Editing a minibinder against an SseB N-terminal domain

How can a small protein grip a surface where greasy and charged groups sit side by side? Burying a hydrocarbon side chain is favorable, but burying a charge is costly unless it finds a partner. The target, the SseB protein N-terminal domain-containing protein of Methanobrevibacter woesei, poses this problem with a site that spans helices, strands and loops and mixes aromatic, amide and acidic side chains.

Target sequence: MKINDLTRINNGEIVKESELKDKIDEFLQGNVDVESEIHKLLQEEVLILLVNESDDPISIEAYKNSKKFIIPVFTDLEEFNAGIIKLNFNKLNFKTKAFYATLEVIKEYGKNQENFEAITINPHFQNYLVNKKQL

Starting binder, 72 residues: MKFPYDLSELEEFTPRPGETLSEFIRRVLRAYSRRTGKSIEEILADPDDRRQIREIVLGYQARQFNFPGRDR

The two are predicted to dock like this:
Amino acid sequence: MKINDLTRINNGEIVKESELKDKIDEFLQGNVDVESEIHKLLQEEVLILLVNESDDPISIEAYKNSKKFIIPVFTDLEEFNAGIIKLNFNKLNFKTKAFYATLEVIKEYGKNQENFEAITINPHFQNYLVNKKQL
Amino acid sequence: MKFPYDLSELEEFTPRPGETLSEFIRRVLRAYSRRTGKSIEEILADPDDRRQIREIVLGYQARQFNFPGRDR
Repeated sequence: MKINDLTRINNGEIVKESELKDKIDEFLQGNVDVESEIHKLLQEEVLILLVNESDDPISIEAYKNSKKFIIPVFTDLEEFNAGIIKLNFNKLNFKTKAFYATLEVIKEYGKNQENFEAITINPHFQNYLVNKKQL
Repeated sequence: MKFPYDLSELEEFTPRPGETLSEFIRRVLRAYSRRTGKSIEEILADPDDRRQIREIVLGYQARQFNFPGRDR
């Protein structure tokens, strides 16, 4: 979604459209020439994260093991809802919630995490990986 | 997580060391072109072929980042 869509969200609207999601789908279907456009759109988009407010400080739910730290991000609520169900985040409770953030915020969080490797956009339906070197 | 497509068992659609996703997709298109006898232009113009390419690519991506149930 775009930064201007935050006003619509604050007014209770559901924003389903995402140019970033649409371009990722073009890419995955074989149109590799849109890759630069995907990365440009990523700089402009507002993304959804799953955060855990039970943690001090507040944390982003992520794929983590001893070697890798990968942040899932979502372009819209459809992707968010599908992603959190399929990812089996067992700690979903009243303290876990959707959080709207820009790529800059996500990069700042990842920079402070050991073994930060990448983000994945829409892990359920697209699973589009962006390595930290491409951010 | 279960995926509806398991094309990753084919060696020609298995990613190679150091290959970017863009390079992988180009190689997948070439392999698909050889198997079908279609040009890459014809493949990209056909919605059914584009969906099949997407399924191959997503099968590969899912195997790289399947961490559900690991340490968080």

All structures and binding effects here are computed predictions, and none should be taken as an experimental finding. Every edit is to the binder. Each mutant is made from and compared with the reference, the best design so far, which is initially the starting binder.

1. Ser22 in helix 1 grazes the target's Phe27, Val32 and Glu35, and loop residue Arg70 grazes its Lys64 and Asn65. Should you prioritize Ser22 to Arg with Arg70 to Ala? Prediction: No, binding falls, and the reference stays. Arg22 packs on the target's Val32, hydrogen-bonds to its backbone and forms a salt bridge with Glu35. However, Ala70 has no steady contact, the pose shifts, and binder Arg26 loses its salt bridge to target Asp33. These losses may outweigh the gains.

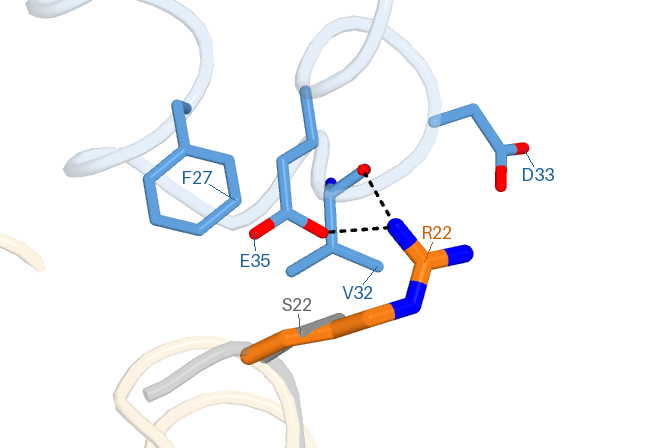
Ser22 to Arg near target Phe27, Val32, Asp33 and Glu35, with the old side chain gray, the new one orange and target residues blue. Each close-up shows one of several predicted models, with close polar atoms joined by dashes; only those that persist from model to model count as bonds in the text.

2. In helix 1, Leu21 packs on the target's Phe27 and Tyr128, while Arg26 lies against its Val32 and pairs with Asp33. Should you expect Leu21 to Met with Arg26 to Ile to leave binding intact? Prediction: No, it changes greatly for the worse. The model finds no reliable pose. Isoleucine cannot form a salt bridge, and flexible methionine may fit the aromatic rings less well; either could be responsible.

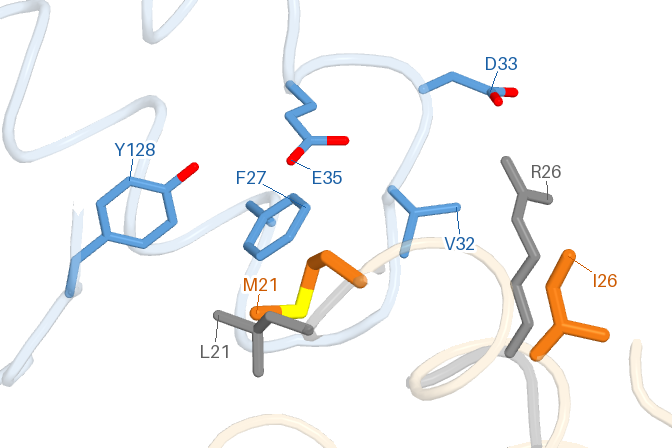
Leu21 to Met and Arg26 to Ile, overlaid on the reference pose near target Phe27, Val32, Asp33 and Tyr128.

3. Ile53 in helix 3 rests on the target's Gln29, and loop residue Phe67 on its Tyr63. Does Ile53 to Phe with Phe67 to Ala do anything to binding? Prediction: Yes, it weakens it sharply. The binder cannot be placed with confidence. Alanine removes an aromatic contact, and the added ring at 53 may also crowd the helix.

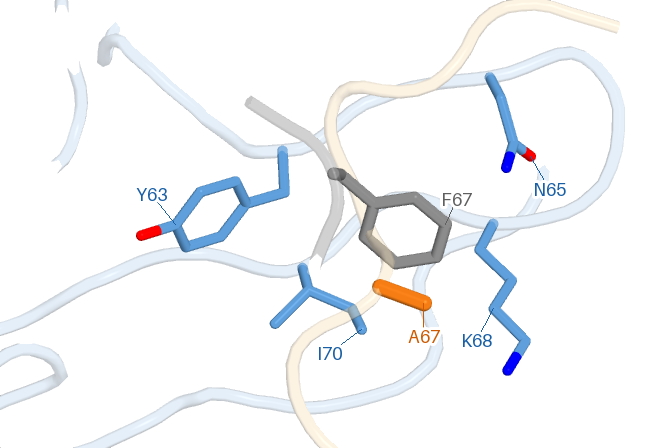
Phe67 to Ala, overlaid on the reference pose near target Tyr63 and Ile70.

4. Arg50 in helix 3 packs against and hydrogen-bonds to the target's Gln29, while loop residue Pro68 just brushes its Tyr63. Is Arg50 to His with Pro68 to Leu worth prioritizing? Prediction: No, binding falls steeply. No convincing complex emerges. Histidine probably lacks arginine's reach, and losing proline's ring may loosen the loop.

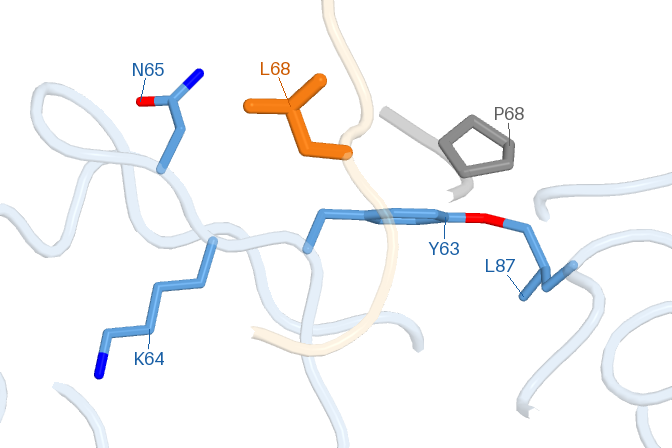
Pro68 to Leu, overlaid on the reference pose near target Tyr63, Lys64 and Asn65.

5. Leu44 in helix 2 lies on the target's Gly30, and Val57 in helix 3 lightly touches its Leu28. Will Leu44 to Phe with Val57 to Ile preserve binding or change it? Prediction: Change it, much for the worse. The pose becomes uncertain. Both edits add bulk, which may be hard to accommodate, especially beside a glycine, where the binder meets bare backbone.

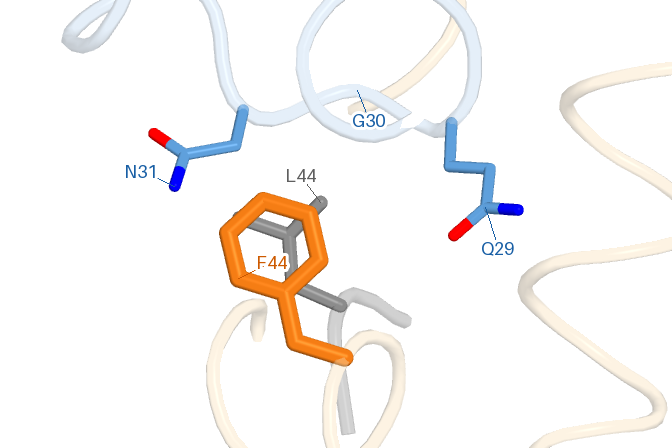
Leu44 to Phe near target Gln29, Gly30 and Asn31.

6. Ser22 skims the target's Phe27, Val32 and Glu35, and Leu58 in helix 3 packs on its Gln126. Does Ser22 to Arg with Leu58 to Arg affect binding? Prediction: Yes, it strengthens it, and this mutant becomes the reference. Arg22 packs on the target's Val32, hydrogen-bonds to its backbone and bridges both Asp33 and Glu35. Arg58 holds no steady contact, and binder Arg54 lets go of target Asp25. A long cation plausibly suits the acidic pair, but mutant 1 also carries Arg22 and fares worse, so the accompanying edit matters.

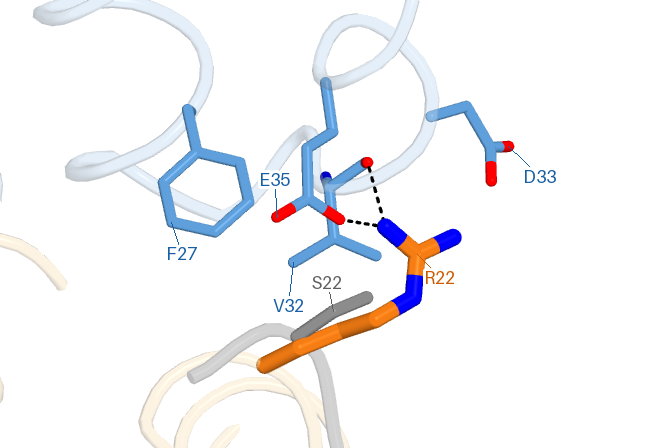
Ser22 to Arg near target Phe27, Val32, Asp33 and Glu35.

7. Neither Val28 in helix 1 nor Glu55 in helix 3 has a lasting contact with the target. Should Val28 to Ala with Glu55 to Lys be a priority? Prediction: Yes, binding rises, and both edits enter the reference. The new residues make no steady contact either, so contacts do not explain the gain. Alanine's preference for helices or the added positive charge might contribute.

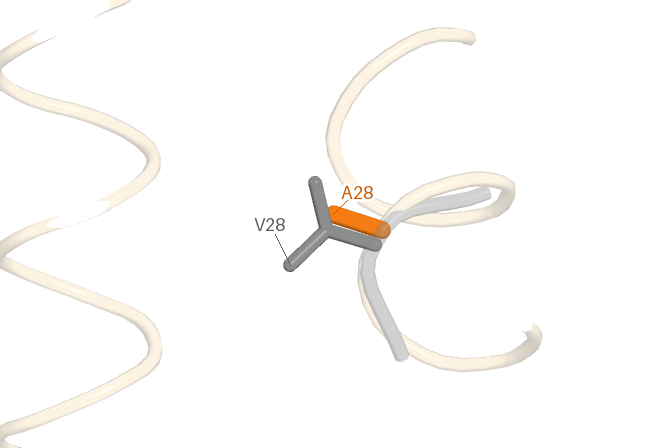
Val28 to Ala, with no target residue close enough to be drawn.

8. Arg22 engages the target's Val32 and Glu35, while Arg72 at the binder's end has no regular partner. Should binding survive Arg22 to Phe with Arg72 to Lys unchanged? Prediction: No, it becomes far worse. The model settles on no trustworthy pose. The edit at 72 keeps its charge, so suspicion falls on Phe22, whose ring offers neither a salt bridge nor a hydrogen bond.

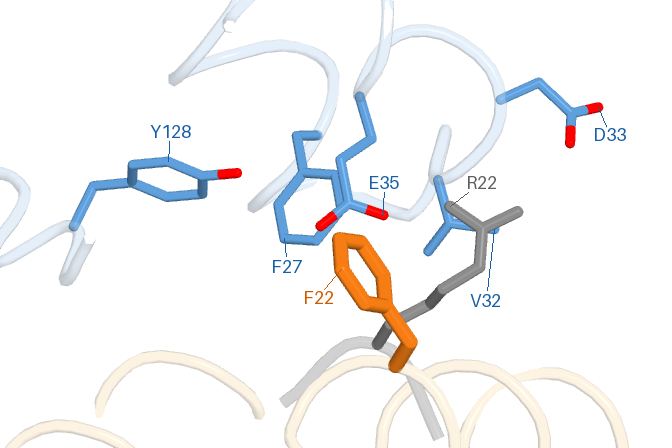
Arg22 to Phe, overlaid on the reference pose near target Val32, Asp33 and Glu35.

9. Arg50 hydrogen-bonds to and packs on the target's Gln29, whereas Arg70 has no steady contact in this reference. Does Arg50 to Asn with Arg70 to Gln make any difference to binding? Prediction: Yes, it weakens it greatly. No dependable pose is found. Asparagine can form hydrogen bonds but may be too short here, and the two edits together remove two positive charges.

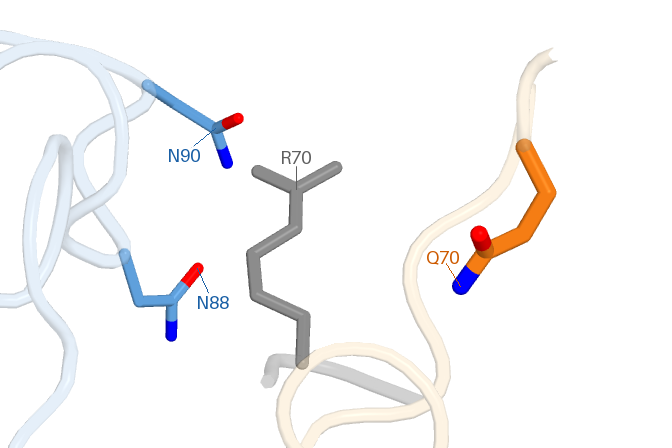
Arg70 to Gln, overlaid on the reference pose near target Asn88 and Asn90.

10. Loop residue Phe65 packs on the target's Leu129, and Arg70 has no fixed partner. Would you prioritize Phe65 to Asn with Arg70 to Ala? Prediction: No, binding drops a long way. The binder's placement is unresolved. A small polar amide is probably a poor cover for leucine, although Ala70, also present in mutant 1, may share the blame.

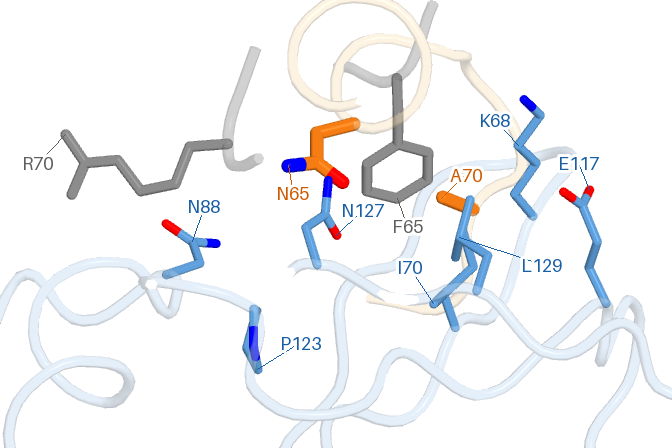
Arg70 to Ala and Phe65 to Asn, overlaid on the reference pose near target Ile70, Asn88, Asn127 and Leu129.

11. Ile53 sits against the target's Gln29, and Phe65 against its Leu129. Should you expect Ile53 to Asn with Phe65 to Met to alter binding? Prediction: Yes, for the worse. Asn53 only brushes the target's Leu28 and Gln29, Met65 has no steady contact, and binder Arg50 loses its hydrogen bond to Gln29. Both spots appear to need firm packing, and hydrophobicity alone seems insufficient at 65.

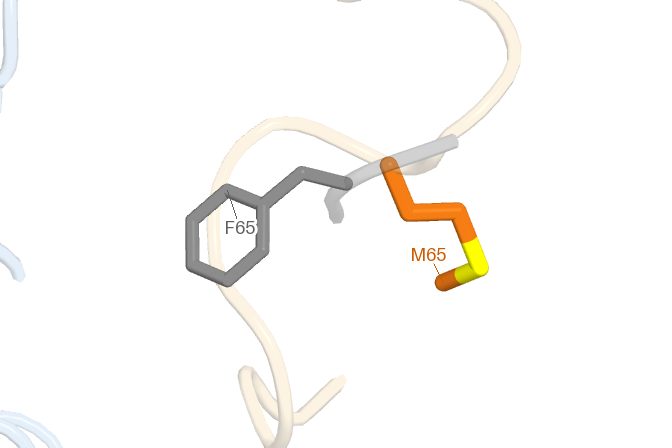
Phe65 to Met, with the old binder laid onto the new pose and no target residue close enough to be drawn.

12. Ile53 contacts the target's Gln29, and Pro68 now lies along its Tyr63, Lys64 and Asn65. Does Ile53 to Phe with Pro68 to Ile matter for binding? Prediction: Yes, it weakens it. Phe53 packs on the target's Gln29 and Gly30, but Ile68 keeps only Tyr63, and binder Phe67 trades target Asn127 for Lys68. The loop seems to rearrange without proline. Since Phe53 can be accommodated here, Ala67 looks the likelier cause of mutant 3's larger loss.

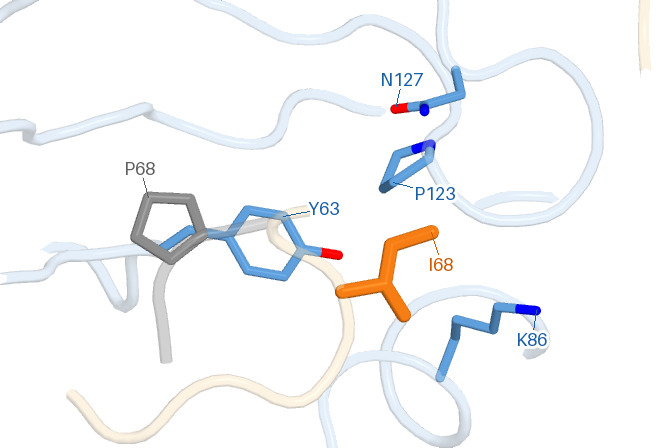
Pro68 to Ile near target Tyr63 and Asn127, with the old binder laid onto the new pose.

13. Leu21 packs on the target's Phe27, and Phe65 on its Leu129. Does Leu21 to Tyr with Phe65 to Asp deserve priority? Prediction: No, binding falls heavily. The model offers no credible pose. Aspartate would put a charge against a hydrocarbon, and tyrosine may be too large for leucine's place.

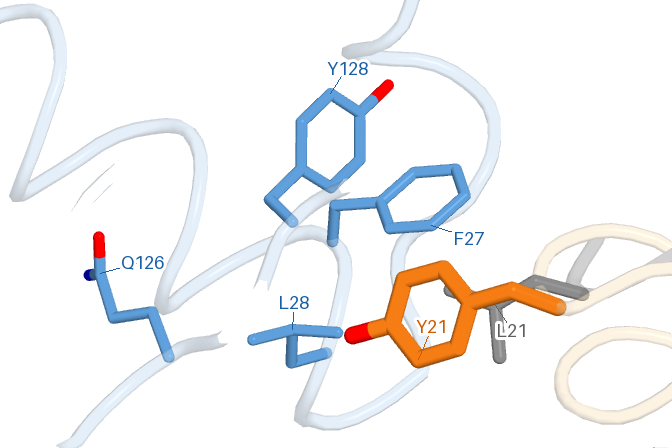
Leu21 to Tyr, overlaid on the reference pose near target Phe27, Leu28 and Tyr128.

14. Arg50 packs on the target's Gln29 and hydrogen-bonds to it, while Val57 grazes its Leu28. Will Arg50 to Met with Val57 to Ala leave binding as it is? Prediction: No, it changes it greatly for the worse. The complex is again poorly defined. Methionine retains much of arginine's length without its charged, hydrogen-bonding tip, suggesting that length is not enough, though Ala57 may also leave a gap.

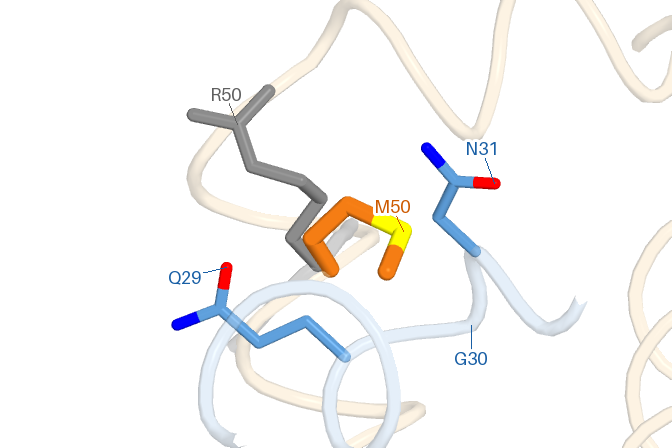
Arg50 to Met, overlaid on the reference pose near target Gln29, Gly30 and Asn31.

15. Leu44 covers the target's Gly30, and Phe65 its Leu129. Does Leu44 to Glu with Phe65 to Tyr do anything to binding? Prediction: Yes, it strengthens it, making this mutant the reference. Glu44 hardly touches Gly30, while Tyr65 packs on both Asn127 and Leu129 of the target. Binder Asn66 gains a backbone hydrogen bond to target Lys68, against which binder Pro68 now packs too. Binder Arg54 leaves target Gln29 and hydrogen-bonds to the backbone of Gln126. Tyrosine, an aromatic ring with a polar edge, may seat the loop better, but its effect cannot be separated from that of Glu44.

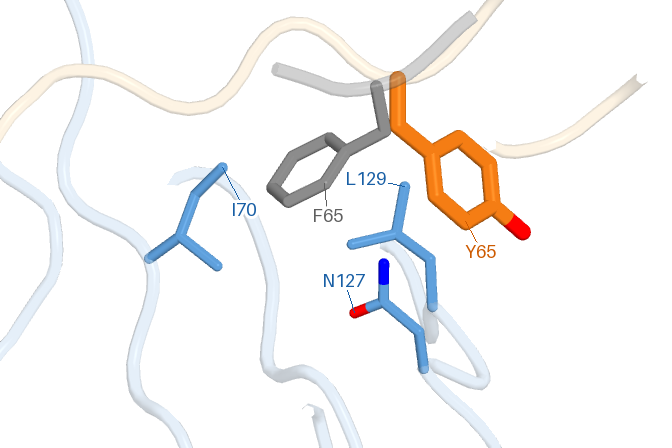
Phe65 to Tyr near target Ile70, Asn127 and Leu129.

16. Ile53 rests on the target's Gln29, and Phe67 now nestles among its Tyr63, Ile70, Thr120, Asn127 and Leu129. Should you prioritize Ile53 to Tyr with Phe67 to His? Prediction: No, binding falls sharply. Tyr53 still packs on Gln29, but His67 retains only Tyr63. Binder Arg54 swaps its hydrogen bond to target Gln126 for a salt bridge with Asp25. Binder Ile25 gains target Leu28 as Val57 loses it, and Arg70 leaves target Leu87. The smaller, more polar histidine probably fills this largely hydrophobic pocket poorly.

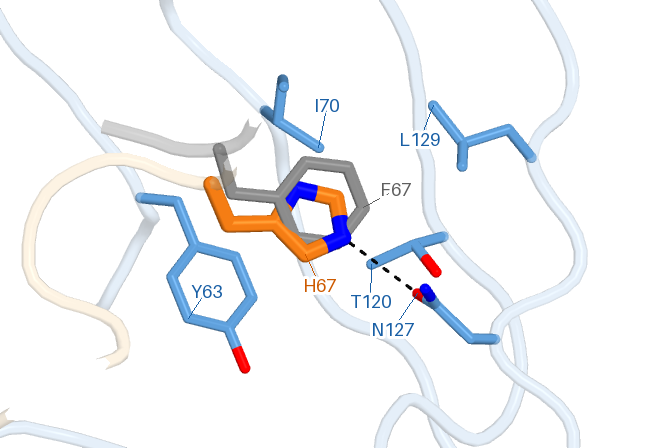
Phe67 to His near target Tyr63, Ile70, Thr120, Asn127 and Leu129.

17. Arg54 in helix 3 packs on the target's Leu28 and hydrogen-bonds to the backbone of its Phe125 and Gln126, while Pro68 contacts its Tyr63, Lys64, Asn65 and Lys68. Should you expect Arg54 to Ser with Pro68 to Met to leave binding intact? Prediction: No, it becomes much worse. No secure pose remains. Serine is probably too short to reach that backbone, and methionine lacks proline's rigidity.

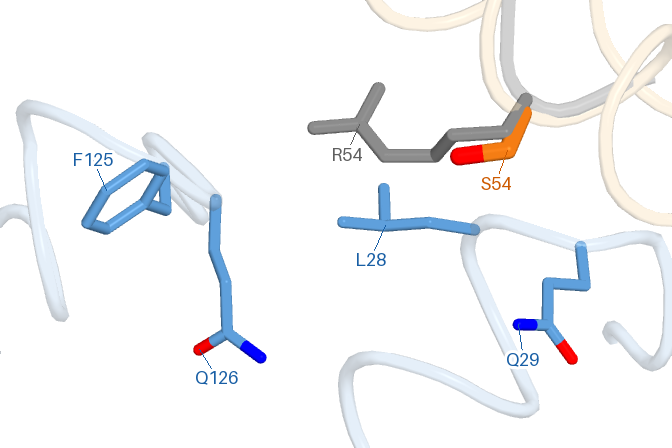
Arg54 to Ser near target Leu28, Gln29, Phe125 and Gln126.

The best design is mutant 15, which carries Ser22 to Arg, Val28 to Ala, Leu44 to Glu, Glu55 to Lys, Leu58 to Arg and Phe65 to Tyr. It is predicted to bind far better than the starting binder, with a confidently modelled interface.

Final sequence: MKFPYDLSELEEFTPRPGETLREFIRRALRAYSRRTGKSIEEIEADPDDRRQIRKIVRGYQARQYNFPGRDR

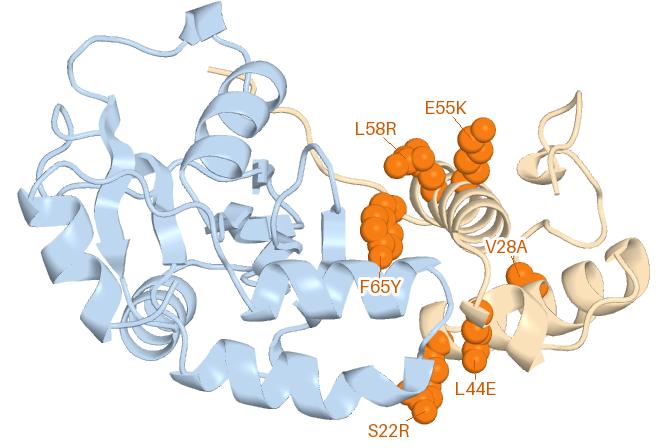
The final complex, with the target pale blue, the binder pale orange and side chains that differ from the start as orange spheres.

What does this target want? Because the edits come in pairs, each preference is an inference. In helix 1, the predictions favor arginines at 22 and 26 facing the target's Asp33 and Glu35, with aliphatic Leu21, Ile25 and Leu29 covering its Phe27, Gly30 and Val32. In helix 3, they favor Arg50 and Ile53 against target Gln29, Val57 against Leu28, and Arg54 reaching the backbone of Phe125 and Gln126, with binder Gln61 bonding to the backbone of Gln126 and Asn127.

In the binder's loop, they favor Tyr65 over target Asn127 and Leu129, Phe67 in the pocket beside Tyr63 and Ile70, and rigid Pro68. Binder Arg70, which finally pairs with target Glu61, also seems worth keeping. The predictions argue against replacing the interface arginines, enlarging Leu21 or placing a ring at 44, using non-aromatic residues at 65, shrinking Phe67, or giving up the proline at 68.